A histidine near the end of a helix, just ahead of a short charged loop, marked this site on a bacteriocin immunity protein from Paenibacillus. The binder was a nanobody (VHH) of 118 residues.

Target sequence: MENNELIAKLKSVCKELILQLRGNKGENRNALIDRKLISDLHLYIDLYKHSIRDDNMVSKEIVGILLYTCSRFYIQSKYSKNSDDLLKEFDRLNGKLLGIFVLKDM

Starting binder: EVQLVESGGGVVQPGGSLRLSCAASGFTISGDLLAWYRQAAGIERELIASIEDEDTINYVDSVKGRFTISRDNSENTMYLQMNSLRAEDTGLYYCARHHSSKKLKTYWGQGTLVTVSS

Predicted structure:
């Protein structure tokens, strides 16, 4: 996977997750939790972390869409019966983003 | 020259196991992100597992709990242990090296065929 393809795939997964997490699109007032997209996101995030490991500059667009995707899990948890599952995904994604953009032991 | 050579593919029945190997030459596998991809007929090559170090391992949902990626730095070799194989796992399996100095560059092996057939 080349760098431009990685960025395109990462944005695409984030945009789809954001759309799916707007409202209770699952059954019985549950949010939709798309396990395939979430797994793809975490794979692409690890590649992204590797791709920027020597960079001190990052794209505002990428940081923005990652933060917004992360926040959608938390926000939706306030409105959905499957709140605990959404909070687990929020915690997992938030922890990974902190590991990428925040120096360890801060 | 950077080379990746996959081995261990073959024909197996559903529920069976295979272990794929990726022998690397021309670089030391420590310090890079290594991955397994698979390609089924008519589908784009799919990233299924990655390893950077023992604490940075990811899988796609469809293989989680069944496949295990690992590396042996002394043998300069990456592995994919595939258990509880299903018909859907049939395809060409590629190992890949993701290297970044200024931008991501990917080096590919030739692929090894896995066929899961009853």
């Amino acid at each position: 996977m080349e760098n431009n393809e990685l960025i395109a795939k990462l944005k695409s997964v984030c945009k789809e997750l954001i759309l799916q997490l707007r409202g209770n699109k699952g059954e019985n007032r549950n949010a939709l939790i798309d396990r395939k997209l979430i797994s793809d996101l975490h794979l692409y995030i690890d590649l992204y972390k590797h791709s920027i490991r020597d960079d001190n500059m990052v794209s505002k667009e990428i940081v923005g869409i990652l933060l917004y995707t992360c926040s959608r899990f938390y926000i939706q948890s306030k409105y959905s019966k499957n709140s605990d599952d959404l909070l687990k995904e929020f915690d997992r994604l938030n922890g990974k983003l902190l590991g990428i953009f925040v120096l360890k032991d801060m | 020259e950077v080379q990746l050579v996959e081995s261990g593919g073959g024909v197996v029945q559903p529920g069976g196991s295979l272990r794929l190997s990726c022998a690397a030459s021309g670089f030391t596998i420590s310090g890079d992100l290594l991955a397994w991809y698979r390609q089924a007929a008519g589908i784009e090559r799919e990233l299924i597992a990655s390893i950077e170090d023992e604490d940075t391992i990811n899988y796609v949902d469809s293989v989680k709990g069944r496949f295990t990626i690992s590396r042996d730095n002394s043998e300069n070799t990456m592995y994919l242990q595939m258990n509880s194989l299903r018909a859907e796992d049939t395809g060409l399996y590629y190992c890949a090296r993701h290297h970044s100095s200024k931008k991501l560059k990917t080096y590919w092996g030739q692929g090894t065929l896995v066929t899961v057939s009853s």

All structures and all shifts in binding described here were computed, and none was checked by experiment. Residues are numbered sequentially along each chain, not by an antibody scheme. Each trial was built on the running best, initially the starting design, which had no reliable placement on the target.

## Trial 1: Ser100Gln

The predicted outcome of Ser100Gln, in CDR3, was a loss in engagement of the target. Neither the serine design nor the one with the longer glutamine could be placed with confidence, so no contacts explained the difference. Serine stayed.

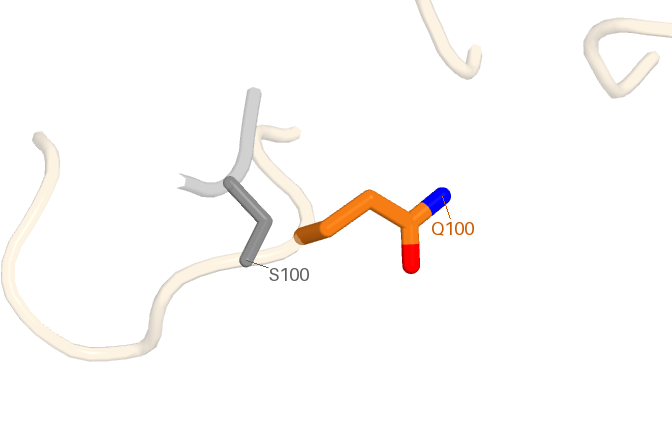
Ser100Gln, with the old binder laid onto the new pose, the old side chain gray and the new one orange; target residues, blue in close-ups, were too distant to draw. Dashes in these pictures mark polar contacts in a single prediction; the text follows the consensus of the predictions, so the two can differ.

## Trial 2: Asn58Glu

The Asn58Glu variant's predicted binding was far stronger than that of the running best. The binder now had a defined pose, in which Glu58 of CDR2 formed salt bridges with target Arg92 and Lys96 and rested against target His42 and Leu43. Replacing a neutral amide with a carboxylate probably suited that basic patch well enough to outweigh repulsion from nearby target Asp46. The mutation was carried forward.

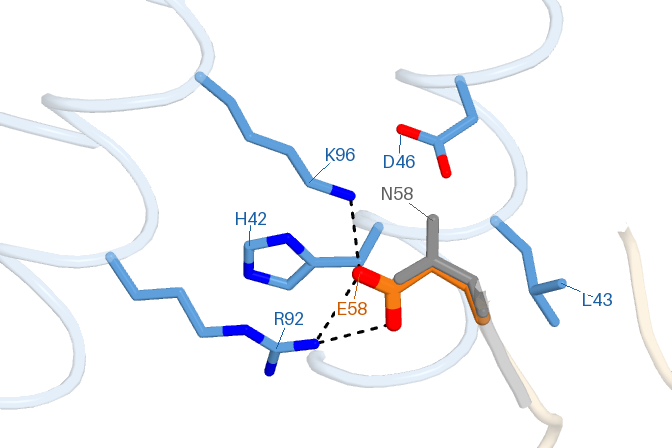
Asn58Glu with target His42, Leu43, Asp46, Arg92 and Lys96.

## Trial 3: Ser100Ala

Modelled binding after Ser100Ala was on par with that of the running best. Serine had lain against target His50 and Ser51, hydrogen bonding to the Ser51 backbone and, through its own backbone, to target Arg53. Alanine lost those bonds but packed against His50, Ser51 and Arg53, suggesting that a snug fit could make up for the hydroxyl. It was not adopted.

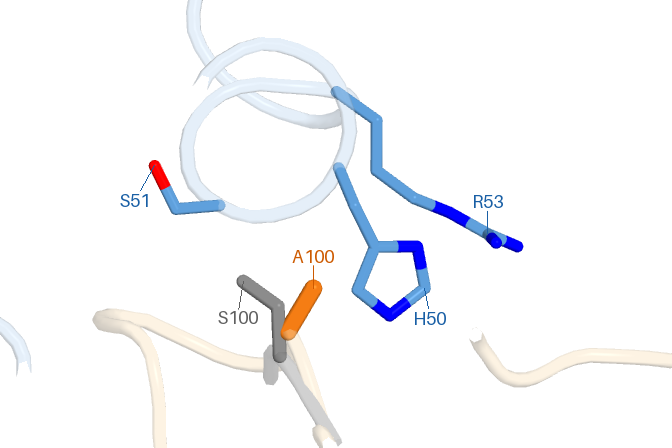
Ser100Ala with target His50, Ser51 and Arg53.

## Trial 4: Glu52Asp

For the Glu52Asp variant, binding was predicted to improve. This CDR2 residue's own contacts did not explain why: it gave up a hydrogen bond to target His50 and sat near the like charge of target Asp46. However, binder Asp53 gained a salt bridge with target Arg53, and binder Glu54 gained one with target Lys49. The shorter side chain may have let its neighbours reach these partners. Asp52 joined Glu58 in the running best.

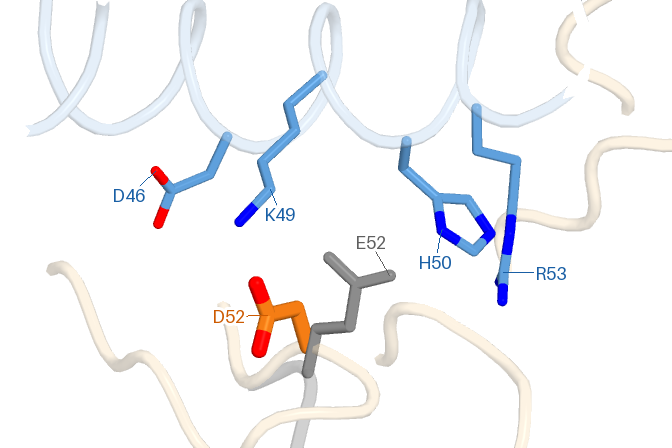
Glu52Asp with target Asp46, Lys49, His50 and Arg53.

## Trial 5: Gly31Asp/Ser100Tyr/Leu104Ile

The verdict on Gly31Asp/Ser100Tyr/Leu104Ile was that it was expected to bind far worse. Gly31 in CDR1 had made a backbone hydrogen bond to target Arg53. In CDR3, Ser100 had nestled against target His50, Ser51 and Arg53, and Leu104 against target Asn3 and Ser51. The variant had no dependable pose. Crowding by tyrosine was one possible cause, but the mutations could not be separated, and all were dropped.

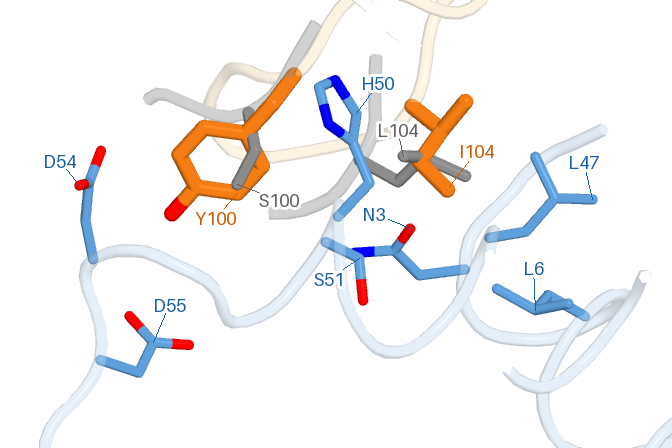
Leu104Ile and Ser100Tyr with target Asn3, Leu6, Leu47, His50, Ser51, Asp54 and Asp55.

## Trial 6: Asp53Thr

The computed outcome of Asp53Thr, in CDR2, was essentially no change in engagement. Threonine surrendered the salt bridge with target Arg53 and only grazed that residue and target His50. New contacts elsewhere may have compensated: the binder's Leu33 backbone bonded to target His50, its Ser100 bonded to target Arg53, and its His98 met target Met1. The running best kept Asp53.

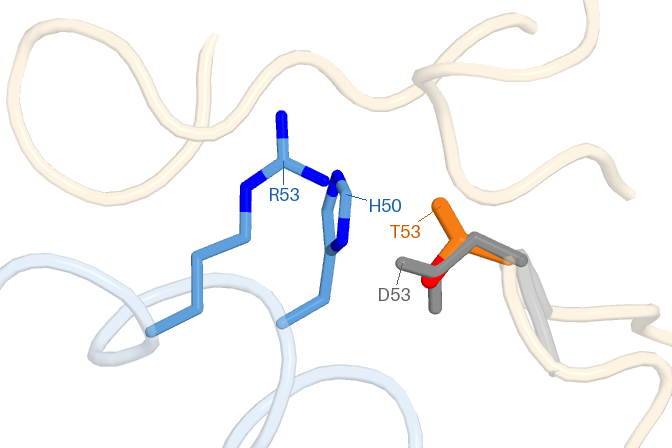
Asp53Thr with target His50 and Arg53.

## Trial 7: Lys102Ser

The Lys102Ser variant's predicted binding was level with that of the running best. This CDR3 lysine had only brushed target Ser51 and Asp55, and serine kept just a faint contact with Asp55, so the positive charge seemed to contribute little. A backbone hydrogen bond from binder Leu33 to target His50 appeared without evident benefit. The running best was unchanged.

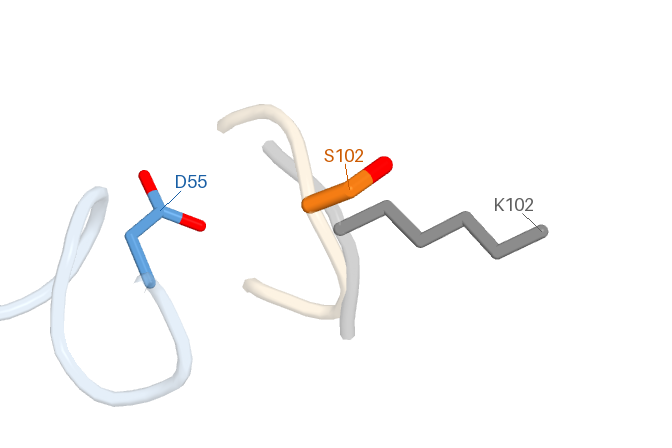
Lys102Ser with target Asp55.

## Trial 8: Ser100Gly

Computed binding after Ser100Gly was worse than that of the running best. Serine's packing and its hydrogen bonds to the backbone of target His50 and Ser51 gave way to a backbone bond with target Arg53. Binder Gly31 and Asp53 lost their links to Arg53, and binder Lys103 left target Asn3, although binder His98 reached target Met1. Glycine probably left the loop less supported and more flexible, and it was discarded.

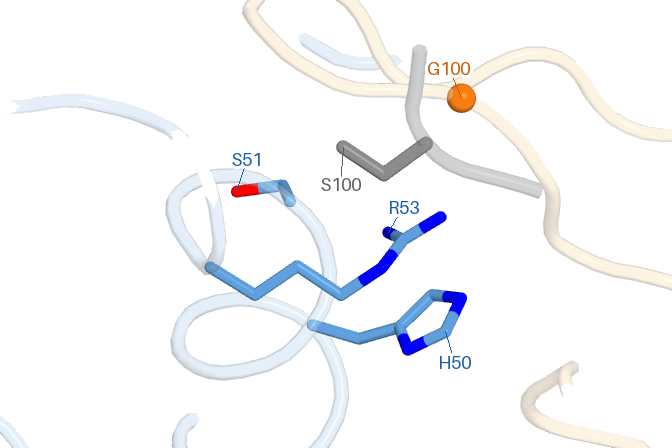
Ser100Gly with target His50, Ser51 and Arg53.

## Trial 9: Leu33Ile

For the Leu33Ile variant, predicted binding deteriorated sharply. Leu33 in CDR1 had lain along the target helix at Asp46, Leu47 and His50, whereas the isoleucine design could not be reliably positioned. The two side chains are equal in size, but isoleucine branches closer to the backbone, so the fit apparently depended on shape as well as hydrophobicity. Leucine was retained.

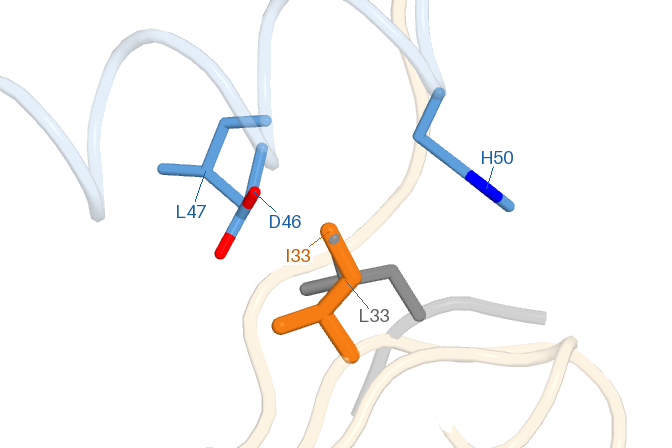
Leu33Ile with target Asp46, Leu47 and His50.

## Trial 10: Ser100Leu

As for Ser100Leu, it was predicted to bind far worse. Serine's close fit against target His50, Ser51 and Arg53 was replaced by no trustworthy arrangement at all. Since nonpolar alanine had been tolerated in an earlier background, leucine's bulk was a likelier cause than the missing hydroxyl. The mutation was rejected.

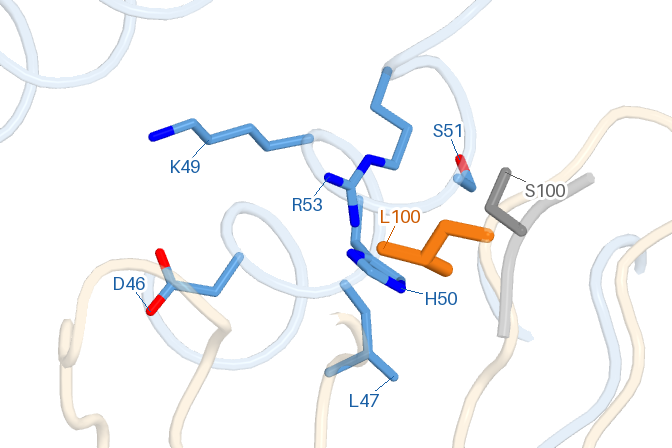
Ser100Leu laid onto the earlier design's pose, with target Asp46, Leu47, Lys49, His50, Ser51 and Arg53.

## Trial 11: Ile57Thr/Ser100Gly/Thr106Ser

The modelled outcome of Ile57Thr/Ser100Gly/Thr106Ser was a loss in engagement. Position 57 in CDR2 had no lasting target contact in either form, and position 106 in CDR3 kept its hydrogen bond to the backbone of target Met1. Gly100 again held only a backbone bond to target Arg53, which lost its links to binder Gly31 and Asp53. Added contacts from binder Leu33, His98 and Ser101 did not make up the difference. The resemblance to Ser100Gly alone pointed to glycine as the likely cause, and none of the mutations was kept.

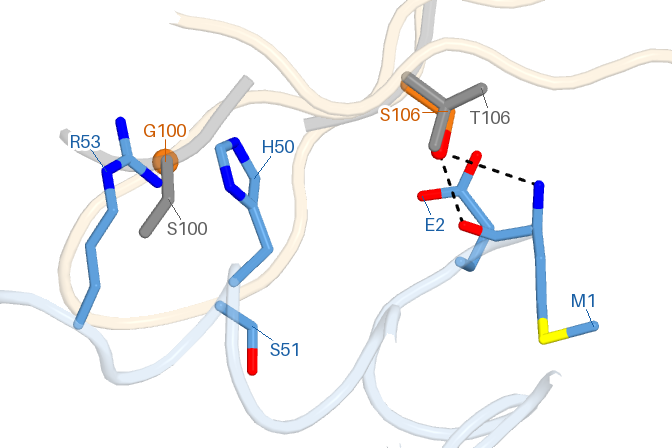
Ser100Gly and Thr106Ser with target Met1, Glu2, His50, Ser51 and Arg53.

## Trial 12: Ser100Lys

The Ser100Lys variant's computed binding was weaker than that of the running best. Lysine held on to target His50 through packing and a backbone hydrogen bond, but lost serine's contacts with target Ser51 and Arg53. Binder Gly31 and Lys103 also lost contacts, while Leu33, Lys102 and Leu104 gained some. The loops seemed to accommodate the long side chain at a net cost, and serine remained.

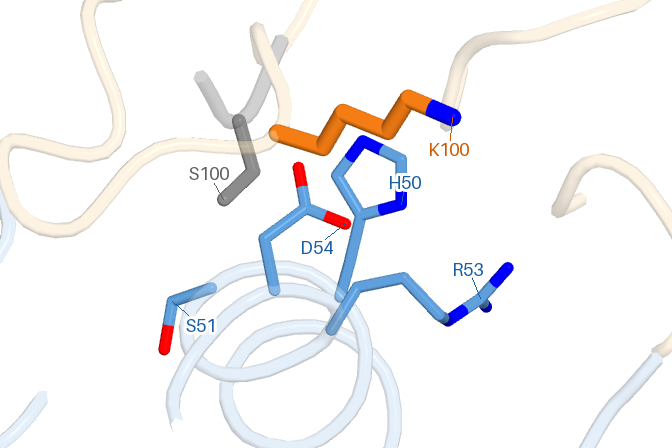
Ser100Lys with target His50, Ser51, Arg53 and Asp54.

## Trial 13: Ser100Thr

Predicted binding after Ser100Thr fell below that of the running best. Threonine still sat against target His50, Ser51 and Arg53 and bonded to the Ser51 backbone, but no longer to that of His50. Binder Asp61 also parted from target Lys36, and binder Lys103 from target Asn3. Even an added methyl group may have nudged the binder out of its fit. Threonine was not taken up.

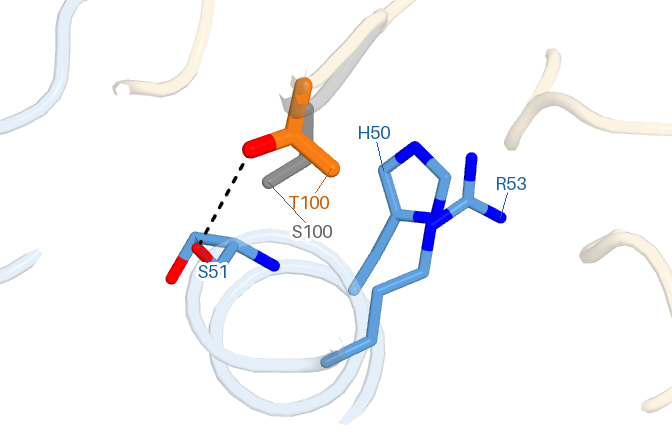
Ser100Thr with target His50, Ser51 and Arg53.

## Trial 14: Glu58Arg

For the Glu58Arg variant, binding was expected to deteriorate greatly. Glutamate had paired with target Arg92 and Lys96, and with arginine no credible pose remained. A positive charge facing that patch would probably be repelled, which agreed with the large gain when glutamate replaced asparagine. Glu58 stayed.

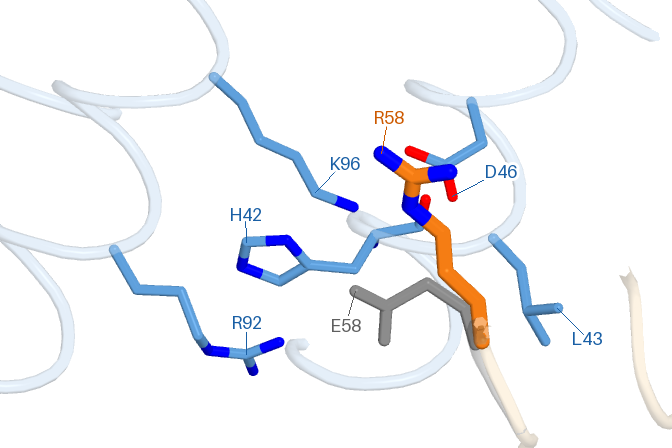
Glu58Arg laid onto the earlier design's pose, with target His42, Leu43, Asp46, Arg92 and Lys96.

## Trial 15: Asp52Leu

The prediction for Asp52Leu came down to much poorer binding. Leucine removed the like-charge pairing with target Asp46 and leaned on target His50, but the binder shifted. Its Gly31 backbone bond moved from target Arg53 to His50, its Leu33 traded target His50 for Leu43, and its Thr56 met target Asp46. The binder's framework Leu47 also separated from the target's Leu47. Any local relief was apparently outweighed by this displacement, and Asp52 was kept.

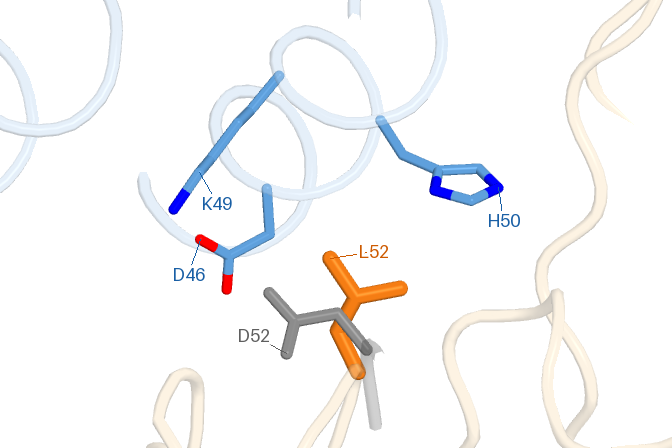
Asp52Leu with target Asp46, Lys49 and His50.

## Trial 16: Asp53Thr/His99Pro/Lys102Ser

The predicted outcome of Asp53Thr/His99Pro/Lys102Ser was an improvement in engagement. Thr53 again gave up the salt bridge with target Arg53, and Pro99 in CDR3, like the histidine before it, only skimmed the target. Ser102, however, now hydrogen bonded to target Asp55 through both side chain and backbone, and paired backbone to backbone with target Ser51. Binder Ser100 gained bonds to target Arg53 and Asp54, and the Leu33 backbone gained one to target His50. Binder Lys103 and Leu104 lost their packing against target Asn3, and Leu104 also left target Ser51.

Asp53Thr and Lys102Ser had each been neutral alone, so proline may have shaped CDR3 for these bonds. It was never tested alone, however, and the gain belonged to the combination, which was carried forward.

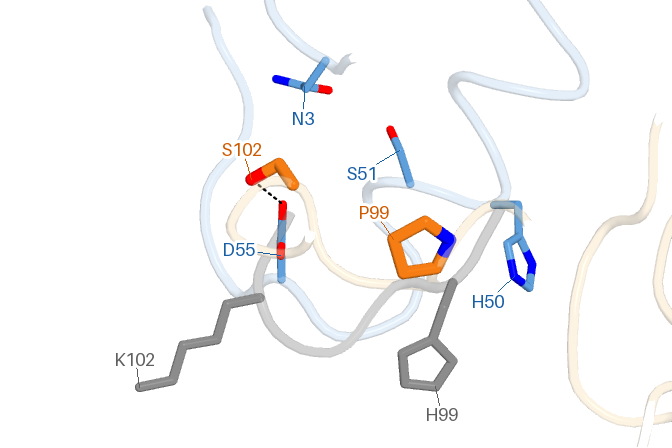
Lys102Ser and His99Pro, with the old binder laid onto the new pose, beside target Asn3, His50, Ser51 and Asp55.

## The overall best and what the predictions favored

The best design carried Glu52Asp/Asp53Thr/Asn58Glu/His99Pro/Lys102Ser. It had a confidently modelled interface and was predicted to bind far better than the start.

Final binder: EVQLVESGGGVVQPGGSLRLSCAASGFTISGDLLAWYRQAAGIERELIASIDTEDTIEYVDSVKGRFTISRDNSENTMYLQMNSLRAEDTGLYYCARHPSSSKLKTYWGQGTLVTVSS

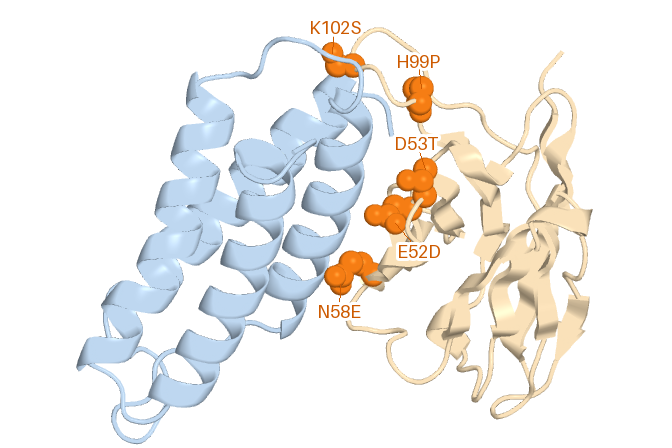
The whole final complex, with the target pale blue, the binder pale orange and side chains that differ from the start as orange spheres.

The predictions favored glutamate at binder position 58, facing target Arg92 and Lys96, and leucine at 33, against the helix bearing target His50. At binder position 52, aspartate did better than glutamate or leucine despite neighbouring target Asp46. Framework residues also contributed contacts, though they were never varied: binder Leu47 lay against target Met1, Leu43, Tyr44 and Leu47, binder Tyr37 and Trp108 held target Met1, and binder Glu44 paired with target Lys9.

In CDR3, the models preferred small residues that could hydrogen bond along the target from His50 to Asp55. Position 100 called for serine, with alanine comparable in the one background tested. Serine at 102 was favored in company with proline at 99 and, in CDR2, threonine at 53. The predictions argued against a positive charge at 58, isoleucine at 33, leucine at 52, and either glycine or side chains larger than serine at 100.